# Exploring substitutions in a minibinder for ribose-5-phosphate isomerase B

The target is ribose-5-phosphate isomerase B from the Terrabacteria group.

Target sequence: MRIHLGGDHAAYELLGELVTFLEEEGHEVVNHGPHTYDAADDYPVFVLRAAQAVATDPGSLGIVLGGSGNGEQMAANRVRGIRAALAYNEELASLAREHNDAQVLSIGARMNTVEQAKAMAKTFVETPFSHDPRHQRRIDMLTAYQEDGTLPPLPTG

Starting binder: GDDDDDEAELAAVEAEFLKTANAAELKALAYLMRYVNSARARIIAQKRKMRRLGGAAGNSPAQRAKLRRLKKLYRRHMQTAMRYMRMEMQ

Predicted structure:
């Protein structure tokens, strides 16, 4: 599977570790950077490129990395058609795929060990979307809102 | 059941599903089956690696744990595919 990675200086070492790990697991990894350590870099530079690559590369997934992962999740979610989820354990990484068809996972390098991040990344890329109609309906509501601001109707109760 | 029991169940559910599946349902099943087939291929590759290592190295706790994880993944993917097909046949 093709996997797009991006991050910032706070996750520079984890980014390199995940590139190696995912390649060893048999995936094609595209590293959108940073490619050199720069303590002053800005995560949107690399994260938006990784998320955009996922959006234009059908069947691919993405993983974005930062200090906490919050900003990276938010940045990836600005890319049209992308659903990015923040996870801090394997269960959240699995549910992001199974229930939400998240194409991008955000991981905080300061919030997880390297081994925890590898486990989350592995689980994320190995878990399919379930195709459960309940989850698909909710995804369709998000898509409609993004396309033209259509709000789902209130429950009639 | 073991992997053989789950494989037989999947085949039976698939045979019934294919009688009435439309194009969208076939596309979703093909998507889910890519995960099933990938996990199966990784089990085969892991078993080959363990045979090549041989002896204590091929049967180490680490190698056995890796095989167990791949088998769990395979069963999980088969169950996800079967759940999808059963929901659509309702």
């Amino acid at each position: 599977m093709r996997i797009h990675l991006g991050g910032d200086h706070a996750a520079y070492e984890l980014l390199g570790e995940l590139v190696t790990f995912l390649e060893e697991e048999g995936h094609e990894v595209v590293n959108h950077g940073p490619h050199t350590y720069d303590a002053a870099d800005d995560y949107p530079v690399f994260v938006l490129r990784a998320a955009q690559a996922v959006a234009t590369d059908p069947g691919s997934l993405g993983i974005v990395l930062g200090g906490s992962g919050n900003g990276e999740q938010m940045a990836a979610n600005r890319v049209r058609g992308i659903r990015a989820a923040l996870a801090y354990n394997e269960e959240l990484a699995s549910l992001a795929r199974e229930h939400n068809d998240a194409q991008v996972l955000s991981i905080g390098a300061r919030m997880n060990t390297v081994e925890q991040a590898k486990a989350m990344a592995k689980t994320f890329v190995e878990t399919p979307f379930s195709h459960d109609p309940r989850h698909q309906r909710r995804i369709d509501m998000l898509t409609a809102y993004q396309e033209d601001g259509t709000l789902p109707p209130l429950p009639t109760g | 059941g073991d992997d053989d029991d789950d494989e037989a169940e999947l085949a039976a559910v698939e045979a019934e599903f294919l009688k009435t599946a439309n194009a969208a349902e076939l596309k979703a099943l093909a998507y889910l089956m890519r995960y099933v087939n990938s996990a199966r291929a990784r089990i085969i590759a892991q078993k080959r690696k363990m045979r090549r290592l041989g002896g204590a190295a091929g049967n180490s706790p680490a190698q056995r744990a890796k095989l167990r994880r791949l088998k769990k993944l395979y069963r999980r993917h088969m169950q996800t595919a079967m759940r999808y097909m059963r929901m659509e046949m309702q």

Every structure and outcome here is a computed prediction, not a measurement.

## His77Lys

Problem: Does His77Lys make the starting design a weaker binder?

Solution: Yes, it is predicted to be weaker, so the start remains the incumbent, the best design so far. On binder helix 3, His77 hydrogen-bonds to the backbone of target Glu126 and rests against Pro128. A flexible lysine may reproduce that fit poorly, though the variant cannot be placed reliably.

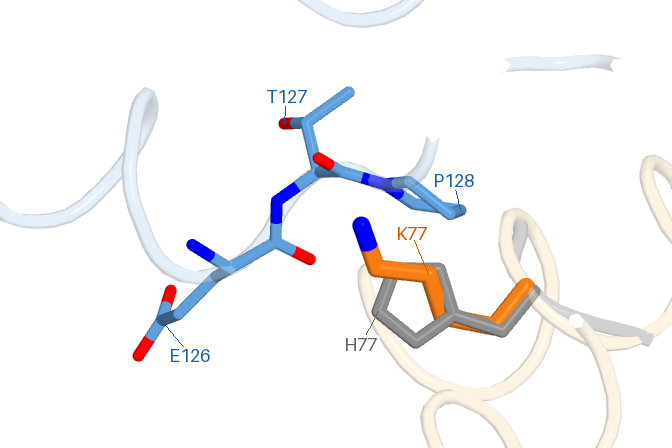
His77Lys overlaid on the earlier pose, with the old side chain gray, the new one orange, and target Glu126, Thr127 and Pro128 blue. In every panel, a dashed line is a polar contact in that particular model; the discussion ignores those that don't recur across predictions.

## Ala28Thr + Tyr31Val + Arg76Tyr + Met87Val

Problem: Do these substitutions tend to improve or spoil binding?

Solution: They are predicted to spoil it badly, and the incumbent stays. On binder helix 2, Tyr31 hydrogen-bonds to target Arg97 and the Phe129 backbone, which valine's side chain cannot do. Binder Arg76 also loses the charge that pairs with target Glu98. No dependable pose emerges, and no single substitution can be blamed.

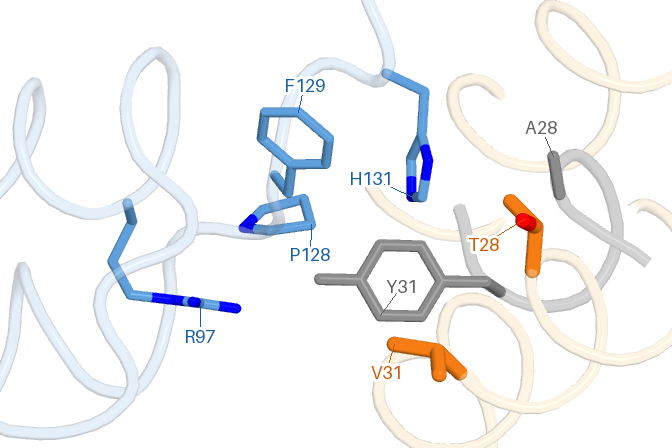
Tyr31Val and Ala28Thr beside target Arg97, Pro128, Phe129 and His131.

## Leu73Tyr

Problem: After Leu73Tyr, does binding go down?

Solution: Yes, predicted binding falls steeply, so leucine stays. Binder Leu73, on helix 3, lies against target Glu126. The bulkier tyrosine may not fit there, although the variant's placement is too uncertain to confirm this.

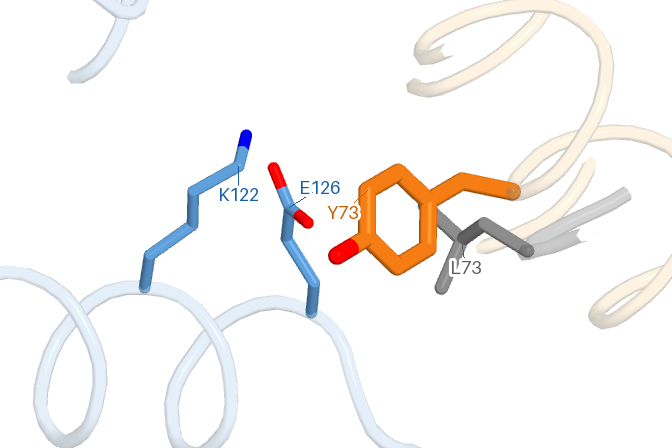
Leu73Tyr near target Lys122 and Glu126.

## Tyr31Met + Tyr35Met + Arg42Asn

Problem: Will the target be bound less tightly after these substitutions?

Solution: Yes, far less tightly in the prediction, which finds no clear pose, and the variant is dropped. On binder helix 2, Tyr35 covers target Glu126, Thr127 and Pro128, while Arg42 forms salt bridges with target Glu25 and Glu126. Removing two aromatic rings and a charge plausibly strips away much of this helix's grip.

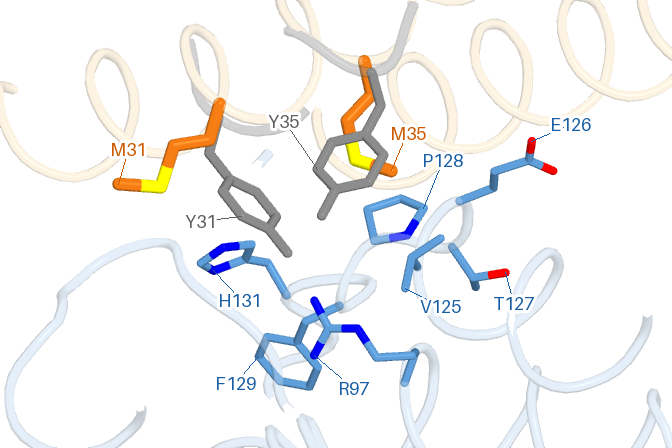
Tyr35Met and Tyr31Met overlaid on the earlier pose near target Arg97, Glu126 and Pro128.

## Leu32Ser + Tyr35Asn + His77Asn

Problem: Is this variant going to bind worse?

Solution: Yes, it is expected to bind far worse, and the incumbent holds. All three original binder residues touch target Pro128, and Leu32, on helix 2, also meets target His131. Small polar replacements probably cover the nonpolar proline poorly, but there is no trustworthy pose to check.

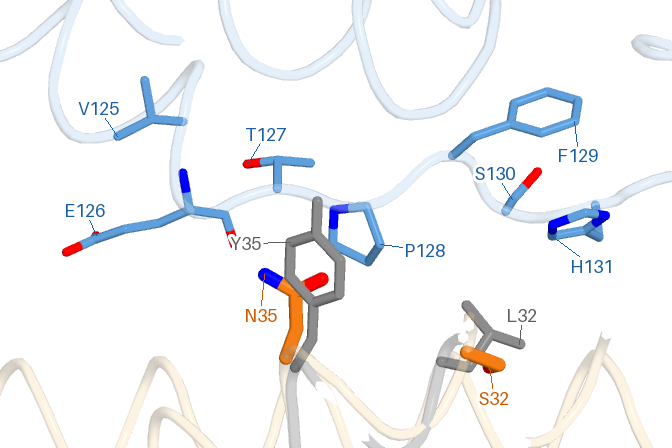
Tyr35Asn and Leu32Ser overlaid on the earlier pose near target Glu126, Pro128 and His131.

## Tyr31Asn + Leu32Glu + Leu73His

Problem: Does this combination make a weaker binder?

Solution: Yes, a much weaker one by prediction, so it is discarded. The binder loses Tyr31 and Leu32, which meet target Pro128 and His131, and Leu73, which meets target Glu126. Reduced nonpolar contact is a possible cause, though the new arrangement is unresolved.

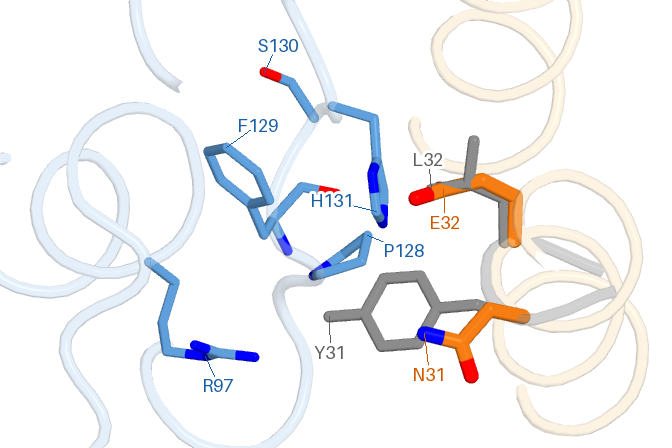
Tyr31Asn and Leu32Glu overlaid on the earlier pose near target Arg97, Pro128 and His131.

## Ala28Asn + Arg42His + Tyr84Leu

Problem: Are these substitutions likely to help or harm binding?

Solution: They greatly harm computed binding and are not kept. Binder Ala28 and Tyr84 touch target His131 from helices 2 and 3. Histidine, shorter and mostly neutral, is unlikely to replace the salt bridges of binder Arg42. With no reliable pose, the damage could lie at either site.

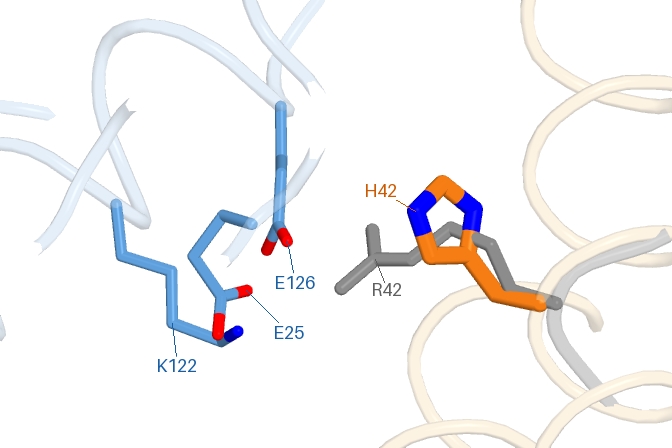
Arg42His overlaid on the earlier pose near target Glu25, Lys122 and Glu126.

## Leu32Met + Arg42Glu + Arg69Asn + Leu73Tyr

Problem: Does binding drop after these substitutions?

Solution: Yes, predicted binding drops sharply, with no settled pose, and the incumbent stays. Binder Arg42 and Arg69 both pair with target Glu126, and a glutamate at position 42 would probably be repelled. However, Leu73Tyr is very damaging alone, so the cost of the charge reversal is unknown.

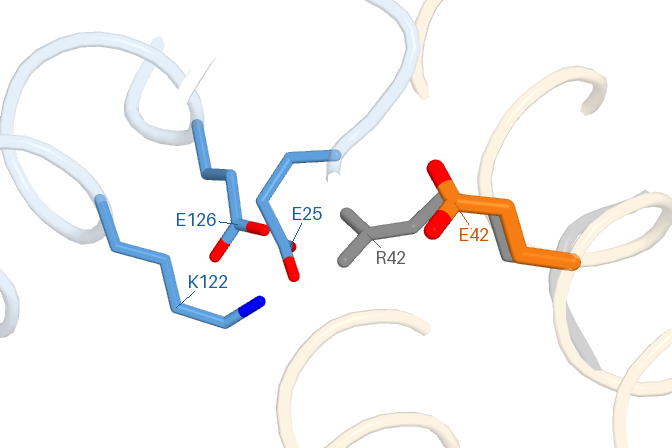
Arg42Glu overlaid on the earlier pose near target Glu25, Lys122 and Glu126.

## Tyr35Leu + His77Asn + Glu88Gly

Problem: Will this variant hold the target less tightly?

Solution: No, about equally tightly in the prediction, which does not displace the incumbent. The binder adopts a different pose. Its Leu35 meets target Met1 instead of the Glu126 to Pro128 stretch, its Asn77 only grazes target Glu126, and its Gly88 loses a faint contact with target Pro133. The new pose may compensate for these losses.

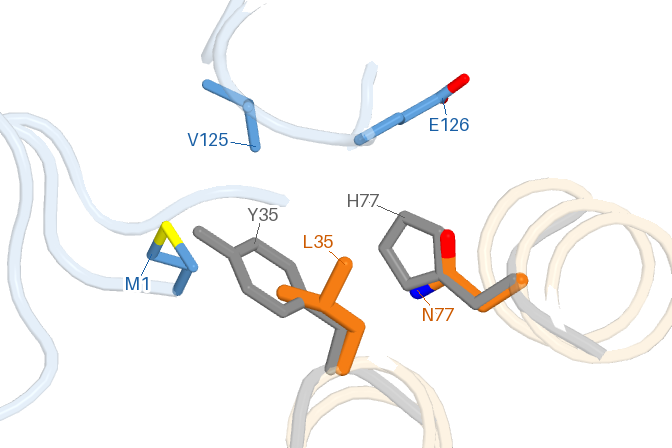
Tyr35Leu and His77Asn near target Met1, Val125 and Glu126, with the old binder overlaid on the new pose.

## His77Phe

Problem: Is the His77Phe variant going to bind worse?

Solution: Yes, far worse by prediction, so histidine stays. Phenylalanine keeps a ring but cannot hydrogen-bond through it to the backbone of target Glu126. This suggests that a compact polar group suits the position, although the variant has no credible pose.

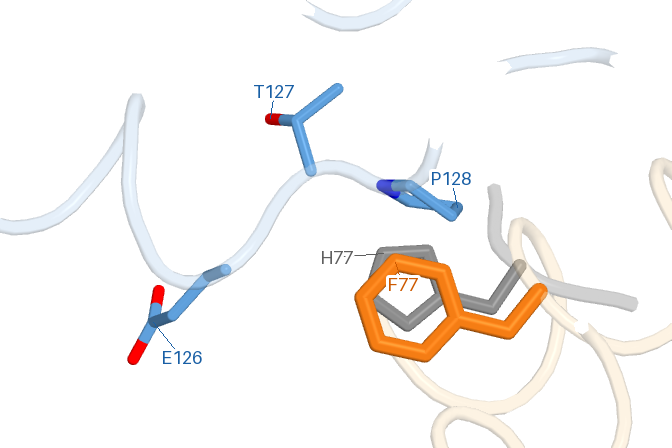
His77Phe beside target Glu126, Thr127 and Pro128.

## Ala28Arg + Leu32Met + Arg42Val + His77Ser

Problem: Do these substitutions weaken the binder?

Solution: Yes, predicted binding is much weaker, and none is kept. In the binder, valine cannot form Arg42's salt bridges, serine may fall short of His77's backbone partner, and arginine at position 28 could crowd target His131. The pose is uncertain, and these effects cannot be separated.

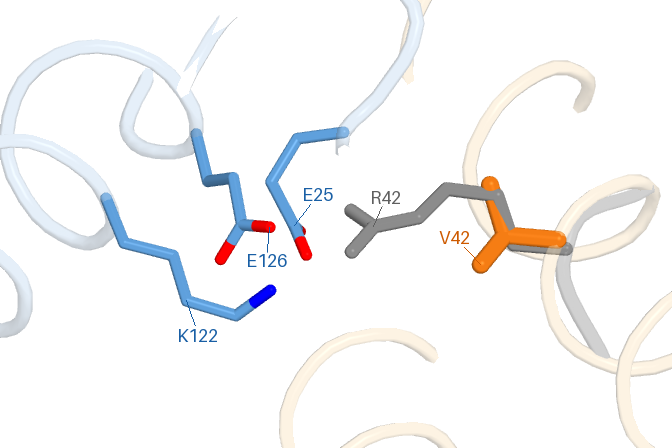
Arg42Val overlaid on the earlier pose near target Glu25, Lys122 and Glu126.

## Asp5Glu + Glu25Gln + Arg69Tyr

Problem: Do these binder substitutions tend to improve or spoil binding?

Solution: They are predicted to improve it, and all three enter the new incumbent. On binder helix 3, Arg69 pairs with target Glu126 but sits close to the similarly charged target Lys122. Tyrosine lies against both and hydrogen-bonds to Glu126, plausibly relieving repulsion while keeping a polar link. Binder positions 5 and 25 make no lasting target contact, so Arg69Tyr is the likeliest contributor, though it is not tested alone.

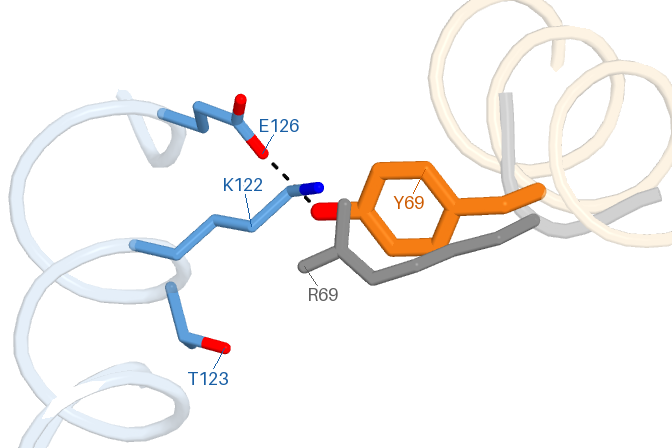
Arg69Tyr beside target Lys122, Thr123 and Glu126.

## Glu14Arg + Tyr31Glu + Ser38Thr + Arg76Lys

Problem: After these substitutions, does binding go down?

Solution: No, predicted binding goes up, and all four carry forward. Binder Glu31 gives up tyrosine's contacts for a hydrogen bond to target His131, despite the nearby negative charge of target Asp101. Binder Thr38 brushes target Met1. Binder positions 14 and 76 have no stable contact in either design, Arg76's initial salt bridge being already absent.

Elsewhere, binder Arg34 now meets target Gly59, and binder Tyr35 and Arg42 gain hydrogen bonds to the backbones of target Thr127 and Glu25, respectively. Binder Met87 leaves target Asp132 and Pro133. Better seating of helix 2 may explain the gain, but no one substitution can claim it.

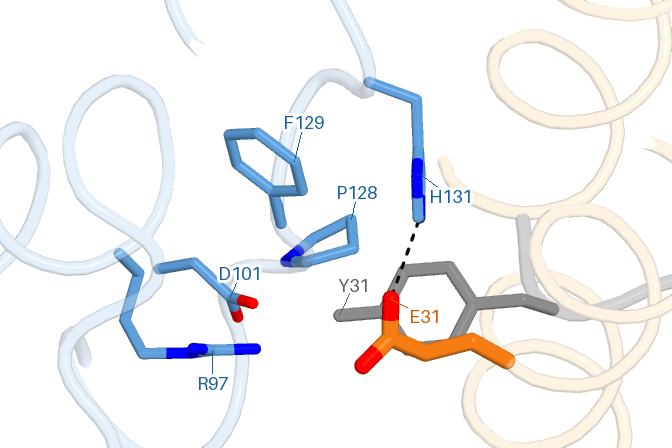
Tyr31Glu among target Arg97, Asp101, Pro128, Phe129 and His131.

## Arg34Phe

Problem: Will the target be bound less tightly after Arg34Phe?

Solution: Yes, less tightly as modelled, so arginine stays. This helix 2 position trades its contact with target Gly59 for a glancing one with Met1. The new backbone hydrogen bonds from binder Tyr35 and Arg42 disappear, and Arg42 leaves target His27 and approaches the positive Lys122. Although binder Met87 regains target Pro133, the losses suggest that Arg34 helps seat its helix.

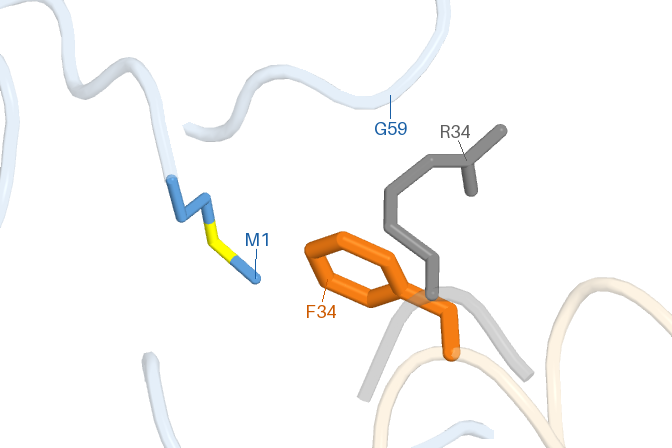
Arg34Phe near target Met1 and Gly59.

## Ala41Arg

Problem: Is the Ala41Arg variant going to bind worse?

Solution: No, it is predicted to bind better and becomes the incumbent. Neither alanine nor arginine at this helix 2 position touches the target consistently, so the contacts do not explain the gain.

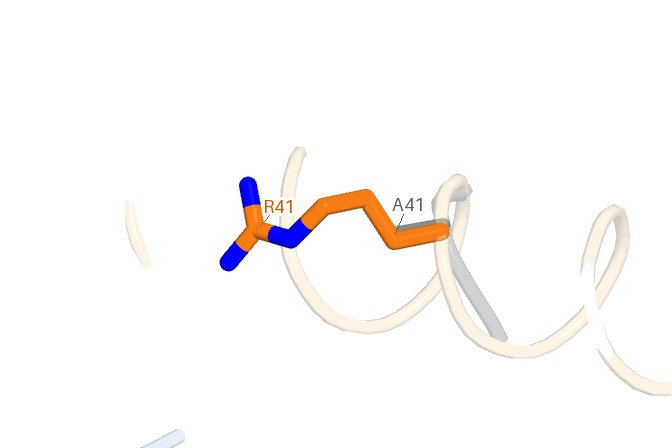
Ala41Arg, with no target residue close enough to draw.

## Arg34Trp + Tyr35Lys + His77Lys

Problem: Does this combination make a weaker binder?

Solution: Yes, far weaker by prediction, and the incumbent stays. Binder Tyr35 now touches target Met1 and the Glu126 to Pro128 stretch, and hydrogen-bonds to target Arg97 and the Thr127 backbone. Lysine lacks the ring and might be repelled by Arg97. However, no pose is dependable, and single substitutions at binder positions 34 and 77 already hurt, so the blame may be shared.

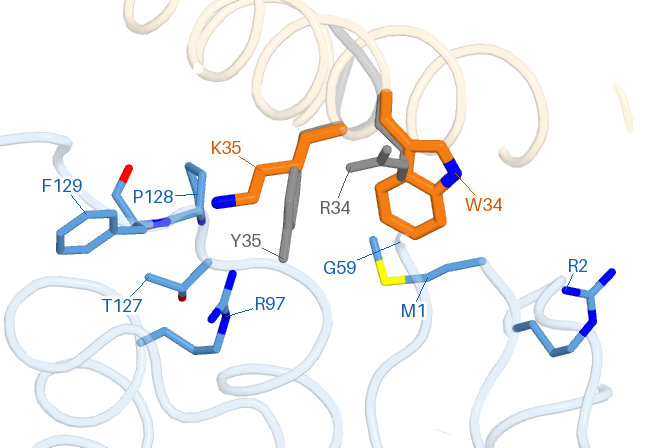
Tyr35Lys and Arg34Trp overlaid on the earlier pose near target Met1, Gly59, Arg97 and Thr127.

## Glu31Thr + Arg42Asn + Tyr69Asn

Problem: Should these substitutions improve or spoil binding?

Solution: They are expected to spoil it severely and are set aside. Binder Thr31 keeps the hydrogen bond to target His131 but lacks the salt bridge that the incumbent's Glu31 makes with target Arg97. Both asparagines lose regular target contact, probably being too short to reach target Glu126.

The pose shifts, costing binder Arg34 its contact with target Gly59, and binder Tyr35 and Lys66 their hydrogen bonds to the backbones of target Thr127 and Glu24. A new contact between binder Met87 and target Asp132 does not compensate.

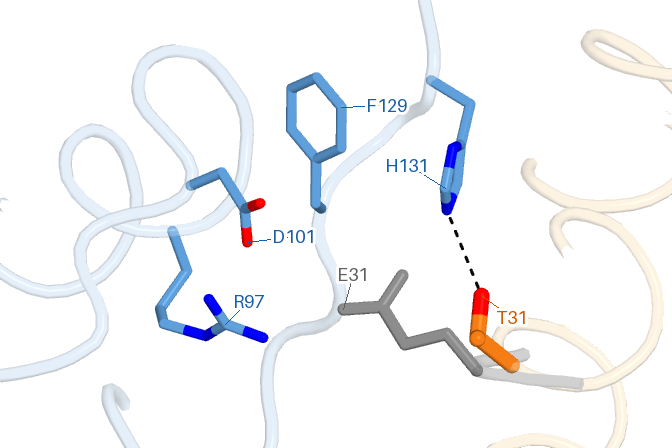
Glu31Thr among target Arg97, Asp101, Phe129 and His131.

## Ala28His + Tyr35Gln + Thr38Ile + Lys66Asn

Problem: Does binding fall after these substitutions?

Solution: Yes, computed binding falls a long way, and the incumbent stands. The binder loses Tyr35's ring and Lys66's charge, which pairs with target Glu25 from helix 3. Binder position 28 grows beside target His131, while Thr38 only skims target Met1 and His27. Lost packing and charge pairing are plausible causes, but the variant cannot be positioned with confidence.

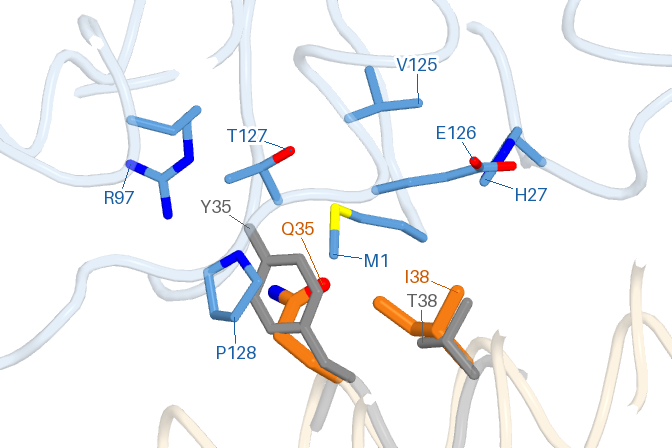
Tyr35Gln and Thr38Ile overlaid on the earlier pose near target Met1, His27, Arg97 and Thr127.

## Asp5Glu + Glu14Arg + Glu25Gln + Tyr31Glu + Ser38Thr + Ala41Arg + Arg69Tyr + Arg76Lys

The best design carries these substitutions. It has a confidently modelled interface and is predicted to bind far better than the start.

Final binder: GDDDEDEAELAAVRAEFLKTANAAQLKALAELMRYVNTARRRIIAQKRKMRRLGGAAGNSPAQRAKLRYLKKLYRKHMQTAMRYMRMEMQ

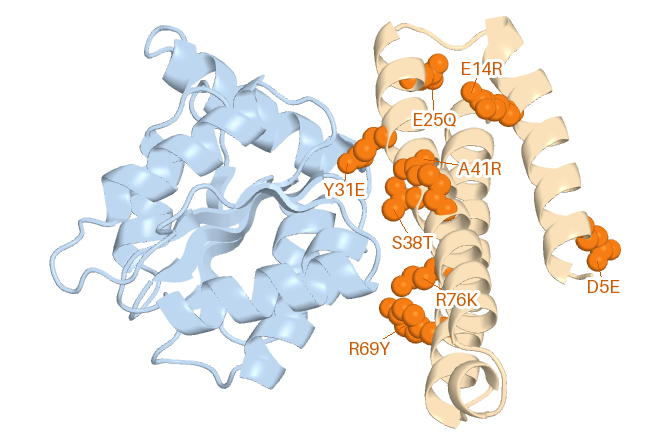
The whole final complex, with the target pale blue, the binder pale orange and the substituted side chains as orange spheres.

The predictions favor a binder whose helices 2 and 3 cover the target from Glu126 to His131. On helix 2, they favor tyrosine at 35 for packing and hydrogen bonds, and arginine at 42 to pair with target Glu25 and Glu126. Arginine outperforms phenylalanine at 34. Binder position 31 can carry glutamate, which engages target Arg97 and His131. A small Ala28 and nonpolar Leu32 complete this face of the binder, though neither is tested alone.

On helix 3, the predictions favor leucine at 73 and histidine at 77, both against target Glu126. The favored design also places a positive Lys66 by target Glu25, a neutral Tyr69 against target Lys122 and Glu126, and an aromatic Tyr84 on target His131.

The predictions argue against tyrosine at binder position 73 and phenylalanine or lysine at 77. Every combination replacing binder Arg42 fares far worse, as does every one replacing Tyr35 except a leucine variant that adopts another pose, so both are best preserved.